Recognition of a helical surface on 4a-hydroxytetrahydrobiopterin dehydratase by an antibody Fv

The target is 4a-hydroxytetrahydrobiopterin dehydratase from Flavobacteriales: MISWKVKNDYLVKTFELSSFTECVDLLNEVTDIAEELQHHPDVSIKDYKYITFKLRTHDADAVTDQDWQLAKAIDDLQRSLS

The starting binder is an antibody Fv: VH: DVQLVESGGGLVQPGGSRKLSCSASGFAVSDYSMHWVRQAPEKGLEWVAYIKRVLGRKYYADTVKGRFTISRDDPKNTLFLQMTSLRSEDTAMYYCVRQPQLLRPDPIAFWGQGTTLTVSS VL: DIVMTQATSSVPVTPGESVSISCRSSKSVFELLDYYMLYWFLQRPGQSPQLLIYRGTTRASGVPDRFSGSGSGTAFTLTISRLEAEDVGVYYCMQFDRKSTTFGAGTKLELK

Predicted complex (target, then binder):
Amino acid sequence: MISWKVKNDYLVKTFELSSFTECVDLLNEVTDIAEELQHHPDVSIKDYKYITFKLRTHDADAVTDQDWQLAKAIDDLQRSLS
Amino acid sequence: DVQLVESGGGLVQPGGSRKLSCSASGFAVSDYSMHWVRQAPEKGLEWVAYIKRVLGRKYYADTVKGRFTISRDDPKNTLFLQMTSLRSEDTAMYYCVRQPQLLRPDPIAFWGQGTTLTVSS
Amino acid sequence: DIVMTQATSSVPVTPGESVSISCRSSKSVFELLDYYMLYWFLQRPGQSPQLLIYRGTTRASGVPDRFSGSGSGTAFTLTISRLEAEDVGVYYCMQFDRKSTTFGAGTKLELK
């Protein structure tokens, strides 16, 4: 299991999924939660099956508890979809 | 003022088709995941289908897969359930349900009053 | 495919009693930020279902504090303290795993 890592003041994780559609499905689920939490990730999808989330609290110019909360929610959402 | 009003039920013969409607007011149907849930006479609640907010991905119970199609008309703010190859087992009260938000306090799971479909000769 | 089991189909009750209704799932119910996506509904005769409990333990707006939800993982309980005559009806548990929704078969509370 790959865990979230702090890199260059971002909290970062890449998920390897089975298809581009599954990357979009996960992103769609994360969107709902990000809007509820009022906290949004940076996102990229590469090589059709790798989706990366990068989290940071811009007001604080750092990783905060809000970023860790969103990270946990993303992990919970990915687990529910698999 | 959130309101959901189902319509389109009635009597249908086995093998027939019917389209149920759910008119929504007080919110945009595209902003929420929306469900159909049914209840046969003297029976419990059975989930039928839902359409996910925004991108509109659709999910179906195994008992209706291939026969029913959920859809929505965003300009008309209306949810639909297109039913084909109807069987007597599809006889039920059909409810339109707005999915509550998962994390925000005080989510209201809004249920319509229901519309009755009877599949009988 | 997660199955929700309410083992008891009917419970005769007397106002003033405390009553517990059980709900078990075949797999762990989806947990998001330490909340289980487990819901309790009451359907009174002739009415649409009414939400009582969401997120496993949180009362919906307007629901009296005599209703409480508890449990985790695969085992959940709705408890009604100081039951009132208006609490009769059928109680359903429901889970949501983002791909599907599953209801228990219901537990009917009826006056003795």

The site spans two helical stretches of the target, Asp25 to Leu37 and Gln69 to Leu81, where acidic residues lie among the nonpolar Ile33, Leu37, Ala73 and Leu77. At the start, CDR-H2 and CDR-H3 meet the first stretch, while CDR-L1 and CDR-L3 reach both. Binder residues are labelled VH or VL, target residues carry no chain label, and numbering is sequential along each chain. All structures and binding effects here are model predictions, and experiments might show otherwise.

Each variant is compared with the parent sequence, the best design up to that point. Mutating VL Leu32 to Arg, in CDR-L1, is predicted to weaken binding greatly. The leucine rests against Ile33, Ala73 and Leu77, whereas the arginine variant cannot be placed reliably on the target. This nonpolar patch probably offers too little to repay the cost of burying a charge.

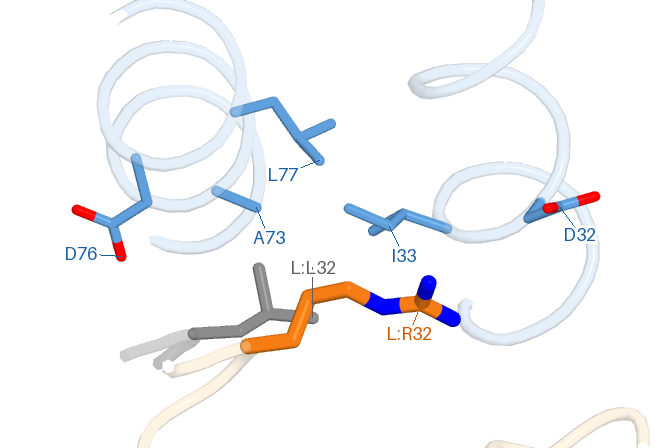
VL Leu32 to Arg near Ile33, Ala73, Asp76 and Leu77, with the old side chain gray, the new one orange and target residues blue. Dashes in these pictures mark polar contacts in a single prediction; the discussion ignores those that don't recur across predictions.

Combining VH Val54 to Ile, VH Gln101 to Gly and VH Leu103 to Ile makes the modelled interaction stronger. In CDR-H2, VH Ile54 reaches Glu35, where valine had no consistent partner. In CDR-H3, VH Ile103 keeps the leucine's contacts with Ile33 and Glu36 and adds Leu37, while position 101 only grazes Glu36 either way. VH Arg53 gains a salt bridge to Glu36, and VH Arg104 a hydrogen bond to its backbone, although CDR-L1 gives up some contact with Asp76, Leu77 and Arg79. A closer fit around Glu36 may explain the gain, but no single mutation can be credited. All three enter the parent sequence.

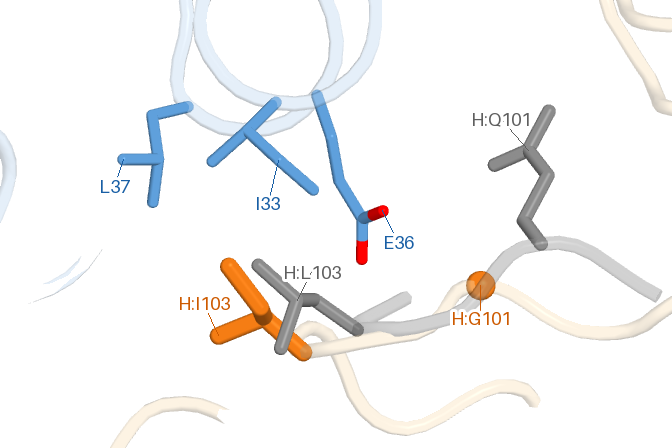
VH Leu103 to Ile and VH Gln101 to Gly, with Ile33, Glu36 and Leu37.

A variant with VH Arg57 to Tyr, VH Arg104 to Trp and VL Phe30 to Tyr is expected to be a much weaker binder. VH Tyr57 trades the salt bridge with Asp25 for contact with Asn28. VH Trp104 reaches Leu37 but loses a hydrogen bond to the Glu36 backbone, and VL residue 30 lies against Ser80 as before. Removing two positive charges beside an acidic helix may contribute, though the effects cannot be separated.

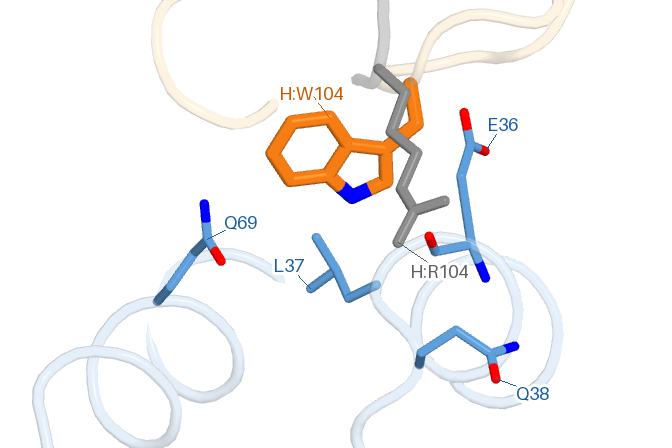
VH Arg104 to Trp, with Glu36, Leu37, Gln38 and Gln69.

The calculation strongly disfavors VH Ile54 to Tyr together with VH Gly101 to Ala and VL Leu33 to Lys. In the parent sequence, VH Ile54 touches Glu35 and VL Leu33 lies against Gln69, Lys72 and Ala73. The variant has no dependable bound structure. A lysine beside Lys72 could be repelled, but the added bulk in VH might also be responsible.

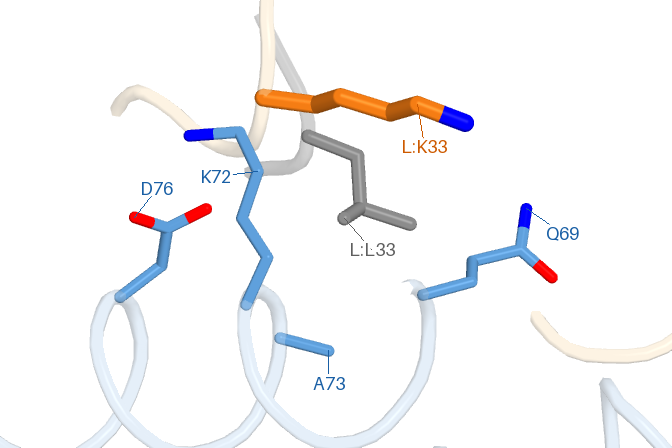
VL Leu33 to Lys, laid onto the parent structure, with Gln69, Lys72, Ala73 and Asp76.

With VH Leu55 to Ile, predicted binding is essentially unchanged. The leucine brushes Asn28 and Thr31, and the isoleucine sits more closely against both. Extra nonpolar contact seems to count for little on these polar residues, and the leucine stays.

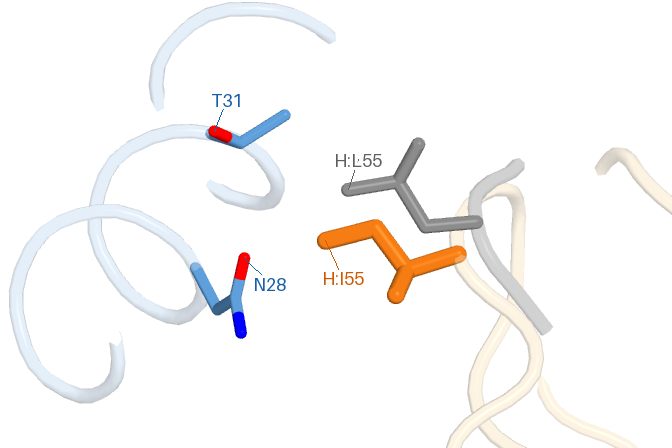
VH Leu55 to Ile, with Asn28 and Thr31.

Together, VH Tyr59 to Ser, VL Leu32 to Asp and VL Leu33 to Val are expected to hurt binding badly. The tyrosine only skims Glu29, whereas the two leucines cover Ile33, Gln69, Lys72 and Ala73. The model finds no convincing placement for the variant. A carboxylate on the nonpolar patch, close to Asp76, is a plausible cause, though it is not tested alone.

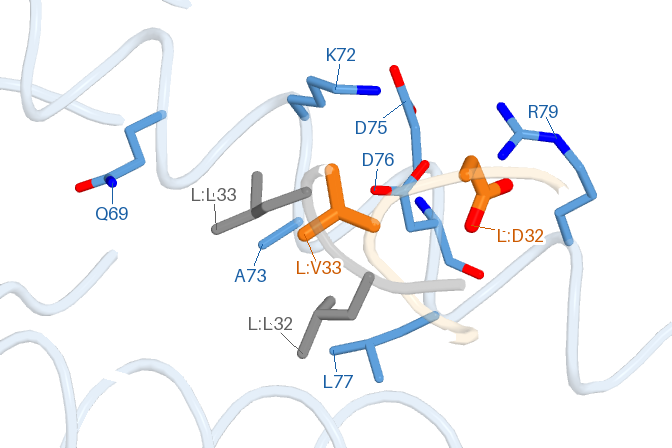
VL Leu33 to Val and VL Leu32 to Asp, laid onto the parent structure, with Lys72, Ala73, Asp76 and Leu77.

The CDR-H2 mutation VH Tyr59 to Phe leaves the modelled interaction about the same. The faint contact with Glu29 disappears, and VH Arg53 lies less closely against Asp32 while keeping its salt bridge. The hydroxyl appears dispensable, but removing it brings no advantage, so tyrosine is retained.

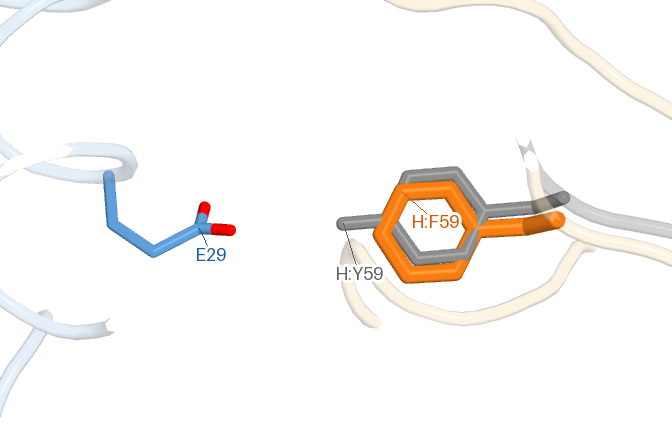
VH Tyr59 to Phe, with Glu29.

When VH Arg53 to Lys is joined by VH Gly101 to Arg and VL Leu32 to Arg, the modelled interaction gets far weaker. No trustworthy complex emerges. In the parent sequence, VH Arg53 bridges Asp32 and Glu36, a role suited to its broad guanidinium group. However, VL Leu32 to Arg was already very damaging alone, so this variant says little about either VH mutation.

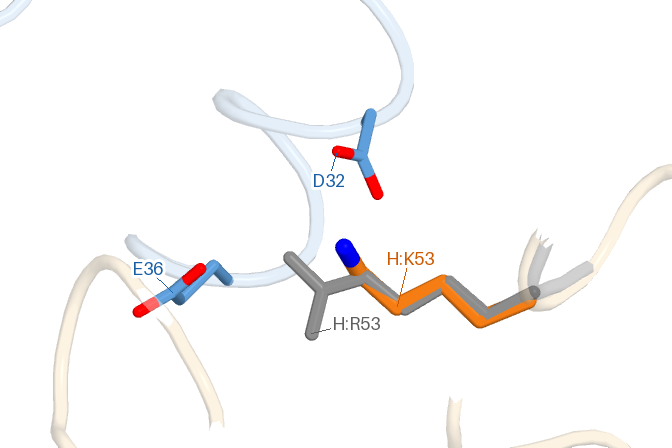
VH Arg53 to Lys, laid onto the parent structure, with Asp32 and Glu36.

VL Leu33 to Met is disfavored by the calculation. Methionine preserves the contacts with Gln69 and Ala73 and the backbone hydrogen bond to Asp76, but no longer lies against Lys72. New contacts from VH Leu102 to Ile33 and from VL Leu32 to Leu77 do not compensate. The branched leucine probably fits this spot better than a flexible, unbranched chain.

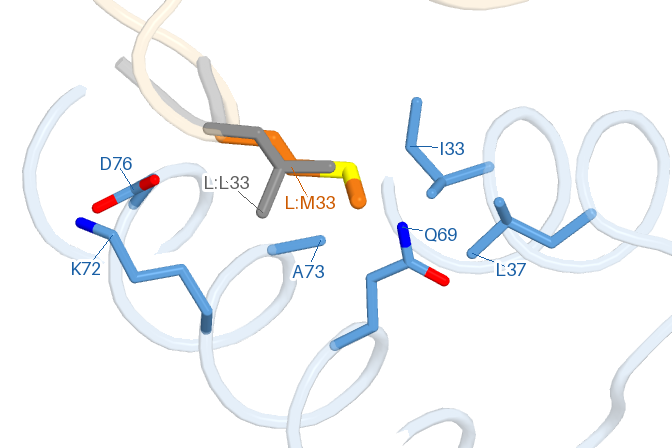
VL Leu33 to Met, with Gln69, Lys72, Ala73 and Asp76.

A large loss of binding is predicted for VH Arg53 to Ser with VH Ile103 to Leu and VL Leu32 to Thr. The serine hardly reaches Asp32 and forms neither of the arginine's salt bridges. VH Leu103 retains Ile33 and Leu37 but lies less closely against Glu36. VL Thr32 leaves Ile33 and Ala73 to hydrogen bond with Asp76. The contact of VH Ile54 with Glu35 and the salt bridge from VL Asp34 to Lys72 also vanish. Charge pairing and nonpolar burial suffer together, and either could dominate.

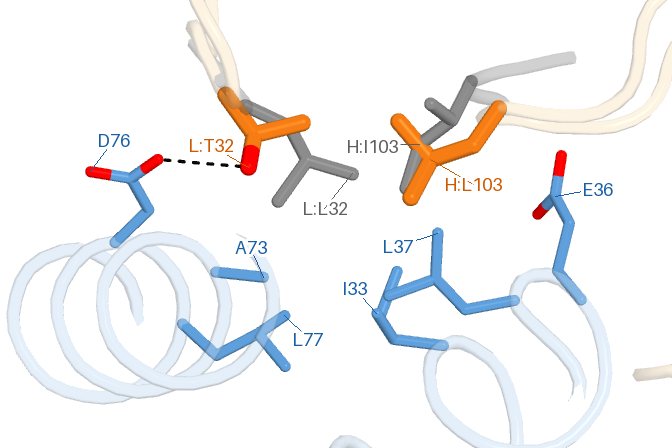
VH Ile103 to Leu and VL Leu32 to Thr, with Ile33, Glu36, Leu37, Ala73 and Asp76.

Shortening VL Leu33 to Ala is predicted to weaken binding. Alanine keeps Ala73 and the backbone hydrogen bond to Asp76 but falls short of Gln69 and Lys72. Several VH contacts with Asp25 and Glu36 lapse as well. Both alanine and methionine lose Lys72, which suggests that covering the hydrocarbon part of this lysine is among the leucine's contributions.

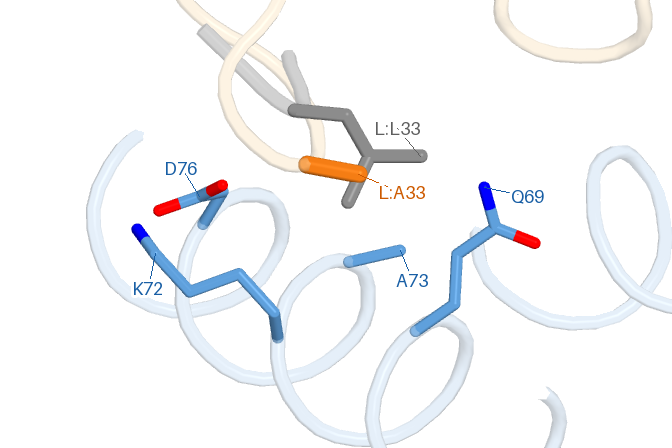
VL Leu33 to Ala, with Gln69, Lys72, Ala73 and Asp76.

VH Arg57 to Ile is expected neither to help nor to hurt appreciably. The salt bridge to Asp25 gives way to contact with Asn28, so that ion pair may be worth little or may be offset by the new contact. Its loss alone is therefore unlikely to explain the earlier variant containing VH Tyr57. Arginine remains in the parent sequence.

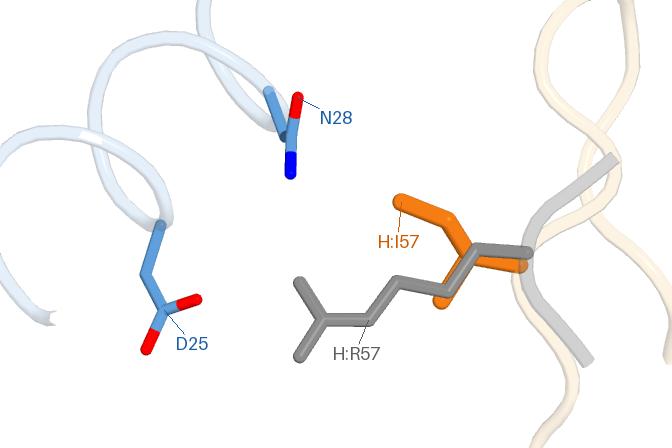
VH Arg57 to Ile, with Asp25 and Asn28.

For VL Leu32 to Asn, the modelled interaction becomes much weaker. The leucine's contacts with Ile33 and Ala73 give way to an uncertain binding arrangement. Asparagine is neutral and close to leucine in size, so polarity itself, even without charge or extra length, appears poorly tolerated here.

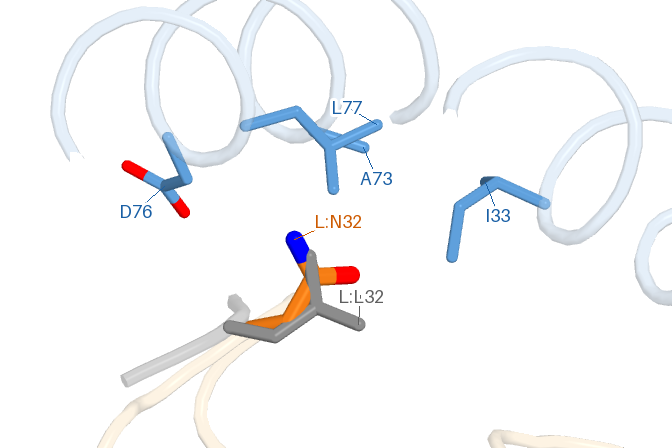
VL Leu32 to Asn, with Ile33, Ala73, Asp76 and Leu77.

The variant carrying VH Leu102 to Phe, VH Arg104 to Ser and VL Asp34 to Tyr is expected to be a weaker binder. Both VH residues still hydrogen bond to Glu36 through their own backbones, but serine loses the arginine's bond to the target backbone. VL Tyr34 leans on Lys72 in place of a salt bridge. VL Arg98 meanwhile gains a salt bridge to Asp32 and loses its hydrogen bond to Ser80. The lost polar interactions may account for the decline, in unknown proportions.

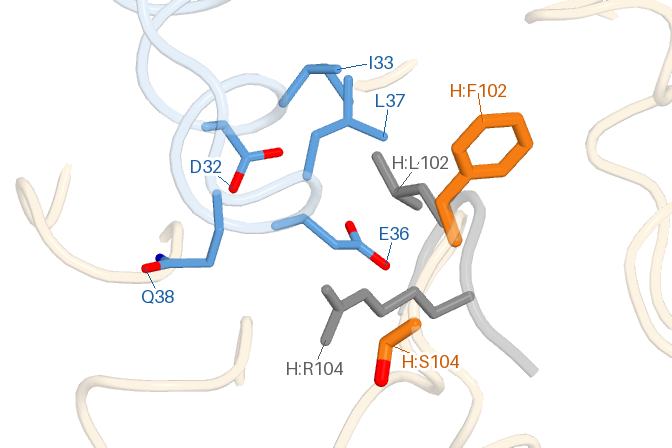
VH Leu102 to Phe and VH Arg104 to Ser, with Ile33, Glu36 and Leu37.

In CDR-L3, VL Arg98 to Leu is predicted to strengthen binding. Arginine forms a salt bridge with Glu29 and a hydrogen bond with Ser80, but also lies against Leu77 and Leu81. Leucine gives up the polar bonds and nestles against all of these residues, and VH Leu102 gains contact with Ile33. A nonpolar side chain probably suits the neighbouring leucines better, and Glu29 still has VH Lys52 as a partner. The mutation is kept.

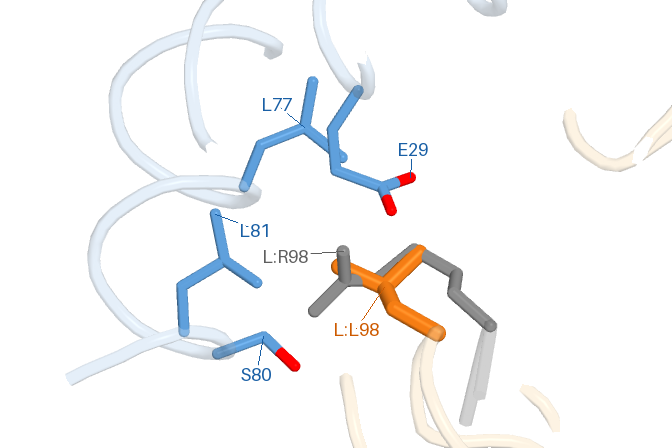
VL Arg98 to Leu, with Glu29, Leu77, Ser80 and Leu81.

The best design overall carries VH Val54 to Ile, VH Gln101 to Gly, VH Leu103 to Ile and VL Arg98 to Leu. Its interface is modelled with confidence, and it is expected to be a much stronger binder than the starting Fv.

Its sequence is: VH: DVQLVESGGGLVQPGGSRKLSCSASGFAVSDYSMHWVRQAPEKGLEWVAYIKRILGRKYYADTVKGRFTISRDDPKNTLFLQMTSLRSEDTAMYYCVRQPGLIRPDPIAFWGQGTTLTVSS VL: DIVMTQATSSVPVTPGESVSISCRSSKSVFELLDYYMLYWFLQRPGQSPQLLIYRGTTRASGVPDRFSGSGSGTAFTLTISRLEAEDVGVYYCMQFDLKSTTFGAGTKLELK

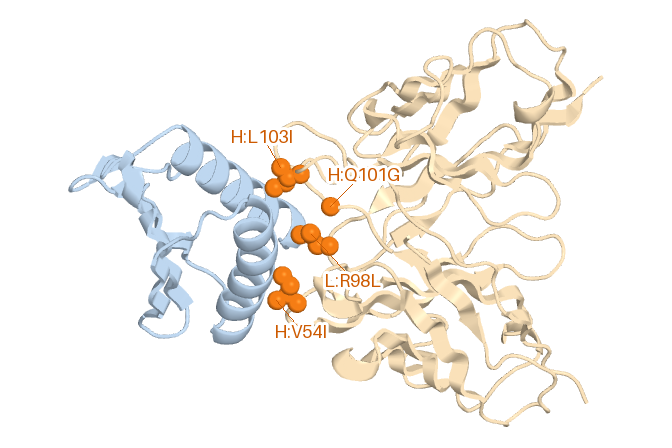
The final complex, with the target pale blue, the binder pale orange and the side chains that differ from the start as orange spheres.

The predictions favor a binder that covers this target's nonpolar residues with branched aliphatic side chains. Leucine is preferred at VL 32 over Ala73 and Leu77, at VL 33 against Gln69, Lys72 and Ala73, and at VL 98 beside Leu77 and Leu81. VH Ile103 covers Ile33 and Leu37, with its benefit seen only alongside VH Ile54 and Gly101.

Around this core, the favored design pairs VH Lys52 with Glu29, VH Arg53 with Asp32 and Glu36, and VL Asp34 with Lys72, while VH Arg104 hydrogen bonds to Glu36, although none of these is tested alone. VH 55, 57 and 59 each tolerate a nonpolar substitute. The calculations argue against polar or charged residues at VL 32, against shortening or unbranching VL Leu33, and against keeping a salt bridge at VL 98 where a leucine can fit.